# Side-chain swaps in a minibinder against a DUF7793 domain-containing protein

The starting minibinder covered a largely hydrophobic surface of a DUF7793 domain-containing protein, formed by a nonpolar helix and neighboring strands and loops, with basic residues at its edge. The binder had 64 residues and three helices. All structures and effects on binding described here are a model's predictions, presumably reasonable but not measured.

Target sequence: MIVPVVPTDREIIEGEIASYWMDDDGVLVSLSKSPKRTVENIRGNVELVKRITGNKRVPLLIYLSNSPVPDKETRKFSTTQLPVIYSAMAMVSQPGLATFIMNILFSLKPPPIPMKSFTDDKEAKEWLKQYL

Starting binder: NDDDEDFYFVLYFLDFFFDDDDDDLTEDELRDIVYEADPGNEFTPAEIDEFISKLFFALDELRR

The two are predicted to dock like this:
């Protein structure tokens, strides 16, 4: 996995399903954790993000973690919350077919916010600047 | 972990693309699209086929 350098000069907010910090540009960074997602902990996470950002929709840079795939209700609920709290999402993943196919799928059926997968977190942050 | 952790990340977000309703791509449709989108042959046909078959097998498991 591509793993960020966690900053030491700011507060890191720990949640049940992710650690968060704001980068210097105003991008929310998420270091995802592995517990199984439920509607309850997704709801709690949405409230945490709103508290961090002051209810402003911000771009998200997420470093994904290998976690159990949630049930259909939880996945649907999660999807409905993305446009409430984020202006865009960049996902950091390993090079390969997954990244290639994910980006094809996003272009064919655009999600409710701009979403794109990257293998280089500098490139991801640059892309997110247009959604600040 | 296996050599394809990114595969599980694709599964997490599949609900944007495969909502078990009316406009889902079929396995063959996605395969054809991926073949056309890789004109430089960065991936072999076998790699593409294996990934897509594994993806749809996992998607079927999630729906059942």
């Amino acid at each position: 996995m591509i793993v960020p350098v966690v900053p030491t000069d700011r507060e890191i907010i720990e949640g049940e399903i992710a650690s968060y910090w704001m980068d210097d540009d105003g991008v929310l960074v998420s270091l995802s954790k592995s517990p199984k997602r439920t509607v309850e902990n997704i709801r709690g996470n949405v409230e945490l993000v709103k508290r961090i950002t002051g209810n402003k929709r911000v771009p998200l840079l997420i470093y994904l973690s290998n976690s159990p795939v949630p049930d259909k209700e939880t996945r649907k609920f999660s999807t409905t919350q993305l446009p409430v709290i984020y202006s865009a999402m960049a996902m950091v993943s390993q090079p390969g077919l997954a990244t290639f196919i994910m980006n094809i799928l996003f272009s064919l059926k655009p999600p409710p916010i701009p979403m794109k997968s990257f293998t280089d977190d500098k490139e991801a942050k640059e892309w997110l600047k247009q959604y600040l | 972990n296996d050599d394809d952790e990114d595969f599980y990340f694709v599964l997490y977000f599949l609900d944007f693309f495969f909502d078990d309703d009316d406009d889902d791509l079929t396995e063959d449709e996605l395969r054809d699209i991926v073949y056309e989108a890789d004109p430089g042959n960065e991936f072999t046909p076998a790699e593409i086929d294996e990934f897509i078959s594994k993806l749809f097998f996992a998607l079927d498991e999630l729906r059942r």

Each mutant was made from, and compared with, the best design so far, called the template. Swapped residues belong to the binder, and the contact partners named for them belong to the target.

## 1. Y8D and D15L

In helix 1, Y8 grazed target N66 and D15 formed a salt bridge with R75. Where both swaps were made, predicted affinity was preserved, and the template was kept. D8 still grazed N66, while L15 lay against V69 and R75, with a backbone hydrogen bond to the latter. These contacts may have offset the lost charge pair.

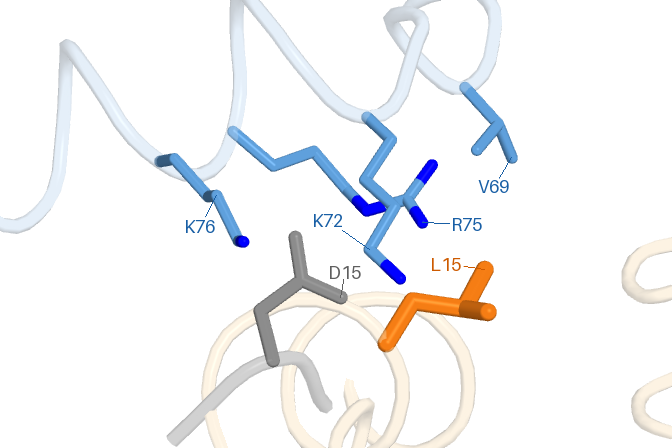
D15L beside target V69, K72, R75 and K76, with the old side chain gray, the new one orange and target residues blue. Dashes in these pictures mark polar contacts in a single prediction; the discussion ignores those that don't recur across predictions.

## 2. E5L, Y12R and F17M

E5 skimmed target M1 and N66, Y12 met P70, and F17 rested on M102, L105 and F106. The predicted verdict was an equivalent binder, which was not carried forward. In a shifted pose, L5 covered L64 through N66, R12 met V69 and P70, and M17 turned to K109. Binder F13 took over target L105 and F106, possibly compensating.

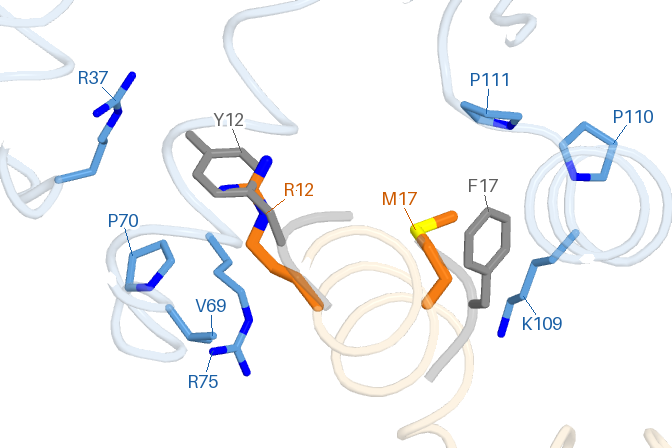
Y12R and F17M near target V69, P70 and K109.

## 3. F9L and D23S

F9 contacted target L64, and loop residue D23 brushed K109. In this mutant, the modelled hold on the target was essentially unchanged, and the template stayed. L9 reached L64, M91 and M102, while S23 remained marginal, suggesting that this nonpolar patch did not require an aromatic ring.

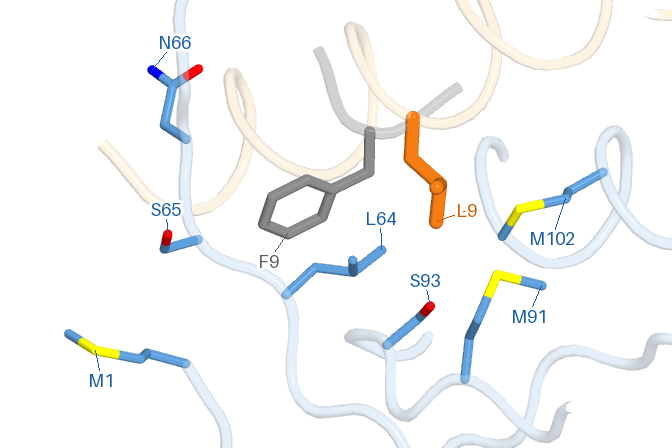
F9L among target L64, M91 and M102.

## 4. F9T and F16W

F9 sat against target L64, and F16 against P111 and P112. With these swaps, computed affinity held level, leaving the template in place. T9 touched L64 and M102. W16 left the prolines and hydrogen-bonded to T79 and the R75 backbone, apparently an even exchange.

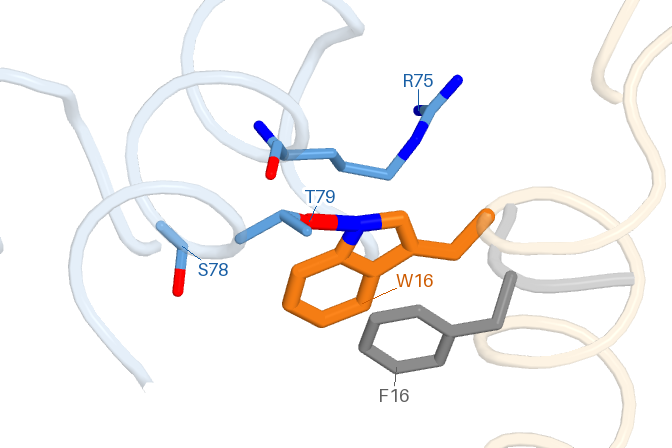
F16W near target R75, S78 and T79, with the old binder overlaid on the new pose.

## 5. Y12W and F51A

Y12 touched target P70, while F51 in helix 3 covered L97, A98 and I101. The mutant was predicted to be an equivalent binder and was set aside. W12 added R37, whereas A51 retained only L97. Binder F7 picked up target A98, perhaps cushioning the loss of the ring.

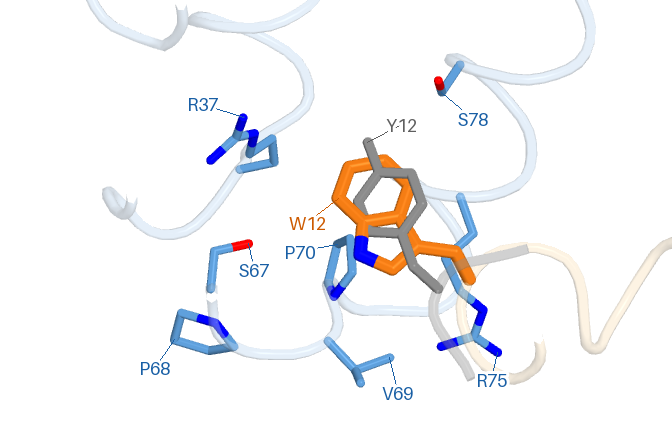
Y12W beside target R37 and P70.

## 6. Y8T, F17I and F43Y

Y8 lightly touched target N66, F17 met M102, L105 and F106, and loop residue F43 covered G96, L97 and F100. The mutant's expected grip was about the same, so the template remained. T8 met V69, I17 moved to K109, and Y43 added a hydrogen bond to the G96 backbone. Binder F16 lost its proline contacts, which may have cancelled any gain.

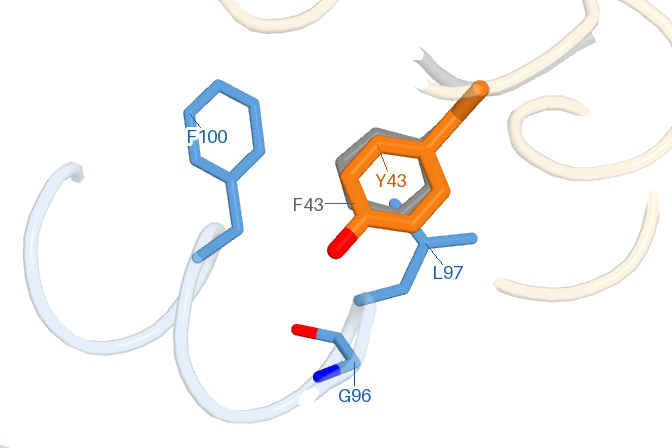
F43Y against target G96, L97 and F100.

## 7. D20N and F51E

Loop residue D20 had no lasting partner, and F51 lay on target L97, A98 and I101. Where these were swapped, predicted affinity was maintained, as was the template. N20 stayed free and E51 still met L97 and I101. Tolerance of a charge suggested that position 51 was partly exposed.

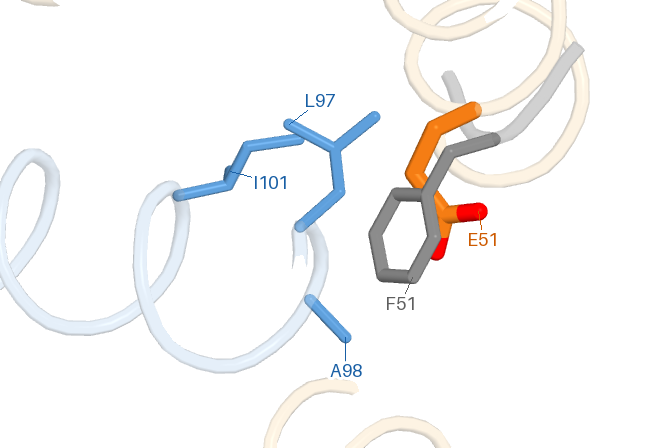
F51E beside target L97, A98 and I101.

## 8. F9Y and L11F

F9 leaned on target L64, and L11 on V69. The computed verdict was a comparable binder, and neither swap was retained. F11 kept V69, while Y9 added M102 and hydrogen bonds to S93, T99 and S117. Those bonds may only have repaid the cost of stripping water from the hydroxyl.

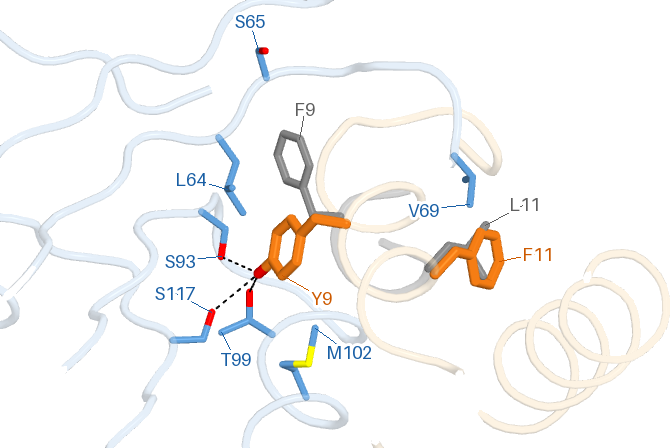
F9Y and L11F with target L64, V69, S93, T99 and S117.

## 9. L11A and Y12N

L11 and Y12 contacted target loop residues V69 and P70, respectively. In this mutant the predicted hold was similar, and the template stood. The pose shifted and A11 lost contact, but N12 met V69 and hydrogen-bonded to R75, plausibly filling in for the larger side chains.

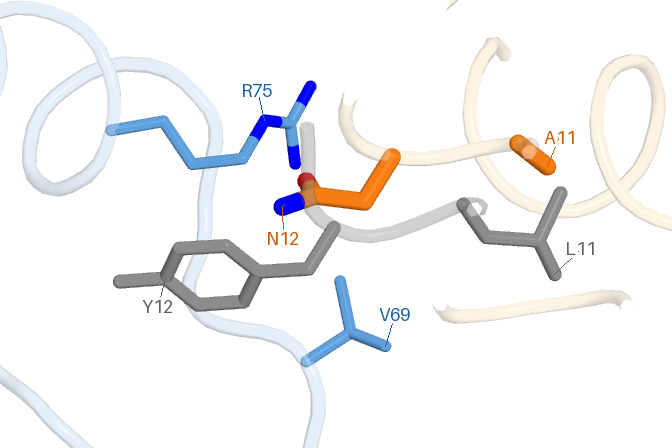
L11A and Y12N near target V69 and R75, with the old binder superposed on the new pose.

## 10. F17A and F51Y

F17 engaged target M102, L105 and F106, and F51 engaged L97, A98 and I101. With both replaced, modelled affinity was preserved, and the template was unchanged. Y51 kept the same partners, while A17 met K109 and bonded to it through its backbone. A shift in pose may have absorbed the loss of bulk.

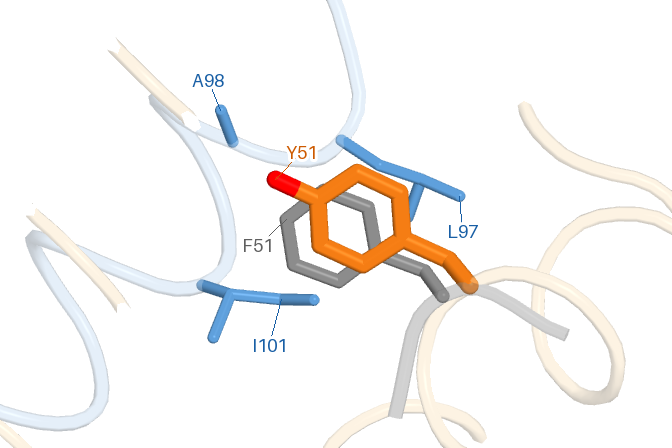
F51Y against target L97, A98 and I101.

## 11. F13V and F17L

F13 touched target M91, M102 and M115, and F17, one turn along, touched M102, L105 and F106. The prediction was an improved binder, which became the template. V13 and L17 both settled on L105 and F106, with L17 also reaching P111 and making a backbone hydrogen bond to K109. Binder D19 lost its salt bridge to that lysine. The smaller aliphatic pair may have fitted the target helix better, although neither swap was tested alone.

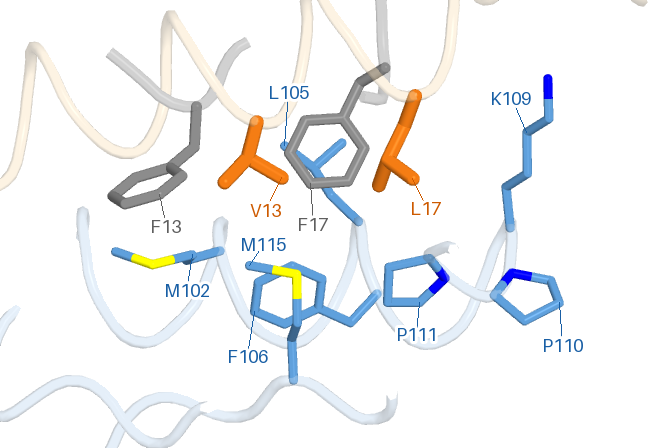
F13V and F17L with target L105, F106, K109 and P111.

## 12. D4V and D6Y

D4 grazed target N66, and D6 hydrogen-bonded to the Q94 backbone. The mutant's computed hold was effectively unchanged, and the swaps were dropped. V4 found no stable partner, while Y6 kept the bond and added L64 and S93. The contacts did not explain why this brought no benefit.

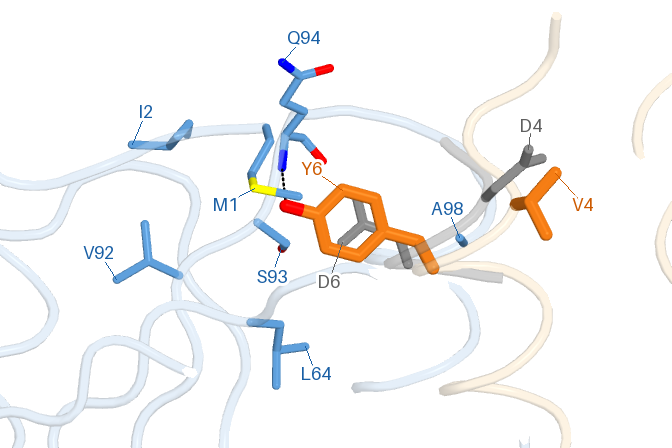
D4V and D6Y near target L64, S93 and Q94.

## 13. D19E and D21A

Neither D19 nor D21, in the loop after helix 1, touched the target consistently. Where both were swapped, predicted affinity climbed, and the mutant became the template. E19 formed a salt bridge with target K76, while A21 remained free. The longer acid probably reached the basic edge more easily, though removing a nearby negative charge could also have helped.

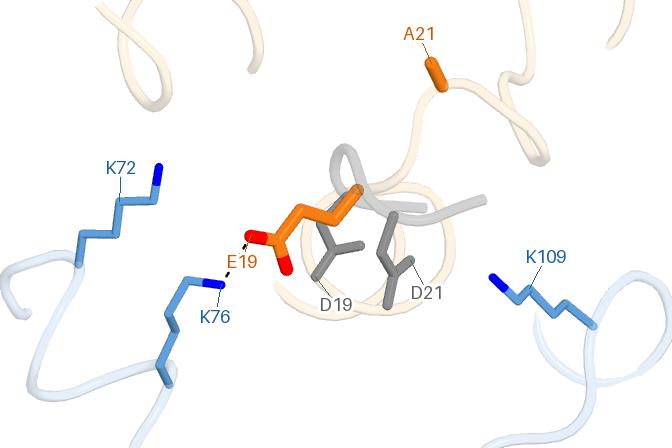
D19E and D21A near target K72, K76 and K109.

## 14. F16W and F18L

F16 contacted target T79 and P112, and loop residue F18 lay over L108 and K109. The predicted verdict was a severely impaired binder, which was discarded. W16 moved to K109 and P111, and L18 disengaged. Since F16W had been tolerated in mutant 4, loss of the F18 ring was the likelier cause, although the backgrounds differed.

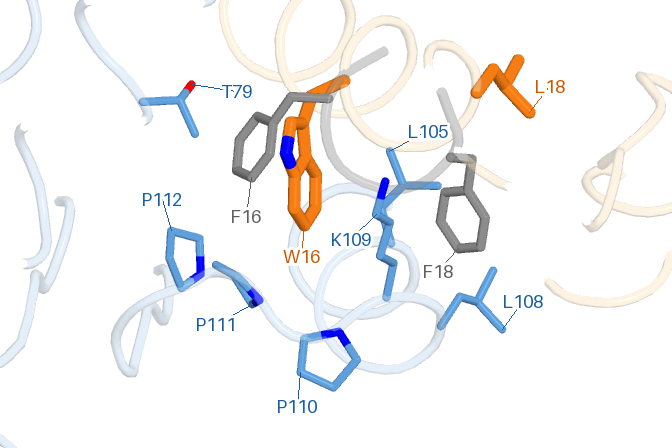
F16W and F18L with target T79, L108, K109, P111 and P112.

## 15. D15L and L17D

D15 paired with target R75, while L17 met L105, F106 and P111 and bonded to K109. In this mutant the modelled hold was far weaker, so the template was kept. L15 lost contact, D17 only brushed K76, and binder V13 let go of target L105. D15L had been tolerated in mutant 1, as had methionine, isoleucine and alanine at position 17 in others, so a charge facing the hydrophobic patch was the probable fault.

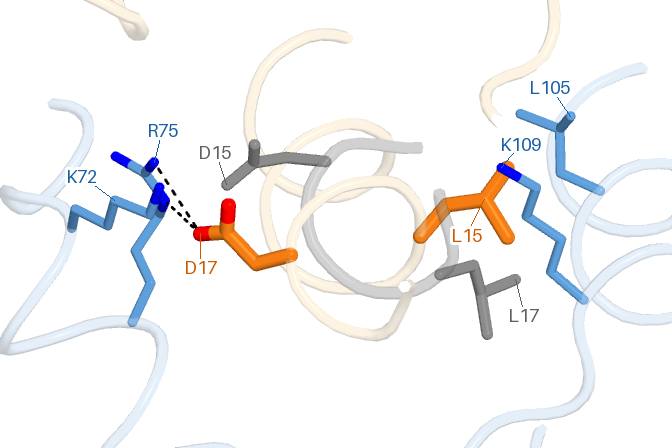
D15L and L17D near target R75, L105 and K109, with the old binder overlaid on the new pose.

## 16. E5R, Y8D and F16W

E5 touched target M1 and L64 through N66, Y8 met V69, and F16 met T79 and P112. With these swaps, expected affinity rose, and all three were adopted. R5 followed L64 through N66, keeping a backbone hydrogen bond, and D8 stayed on V69. W16 spanned T79, L82, P111, P112 and M115, while binder D2 gained target M1 and Q94. The larger indole may have filled its site better, but its mixed showing in mutants 4 and 14 suggested that any benefit depended on the surrounding residues.

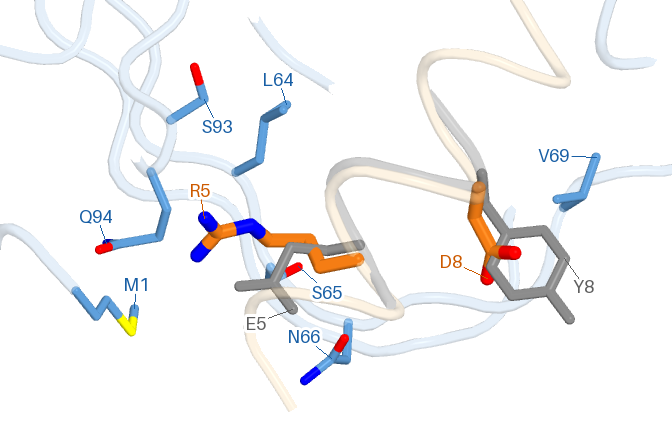
E5R and Y8D beside target L64, S65, N66 and V69.

## The best design and the target's preferences

Mutant 16 was the best design and was predicted to bind far better than the start. It carried E5R, Y8D, F13V, F16W, F17L, D19E and D21A.

Final binder: NDDDRDFDFVLYVLDWLFEDADDDLTEDELRDIVYEADPGNEFTPAEIDEFISKLFFALDELRR

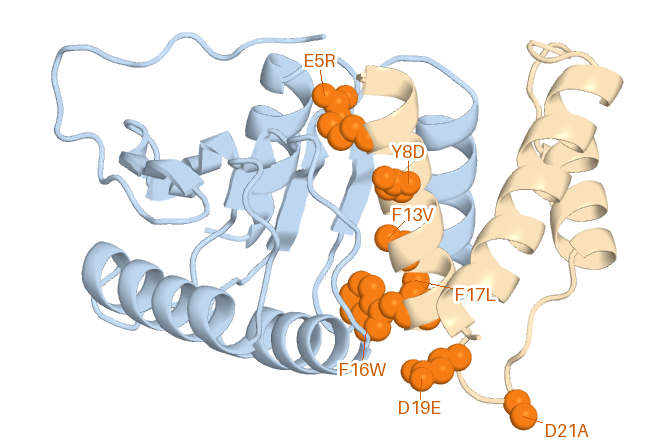
The final complex, with the target pale blue, the binder pale orange and side chains that differ from the start as orange spheres.

The predictions favored a hydrophobic face on binder helix 1: medium-sized aliphatic residues at 13 and 17 around target F106, and an aromatic at 16 near target T79 and P112. In the following loop, they favored phenylalanine at 18 over target L108 and glutamate at 19 toward the basic edge, where it finally paired with target K72. Binder L30, I33, V34 and F43 covered the nonpolar target helix, although only F43 was varied.

Binder positions 9, 12 and 51 accepted diverse side chains, and added hydrogen bonds did not reliably improve predicted binding. The clearest things to avoid, both inferred from paired swaps, were an acid at 17 and loss of the ring at 18.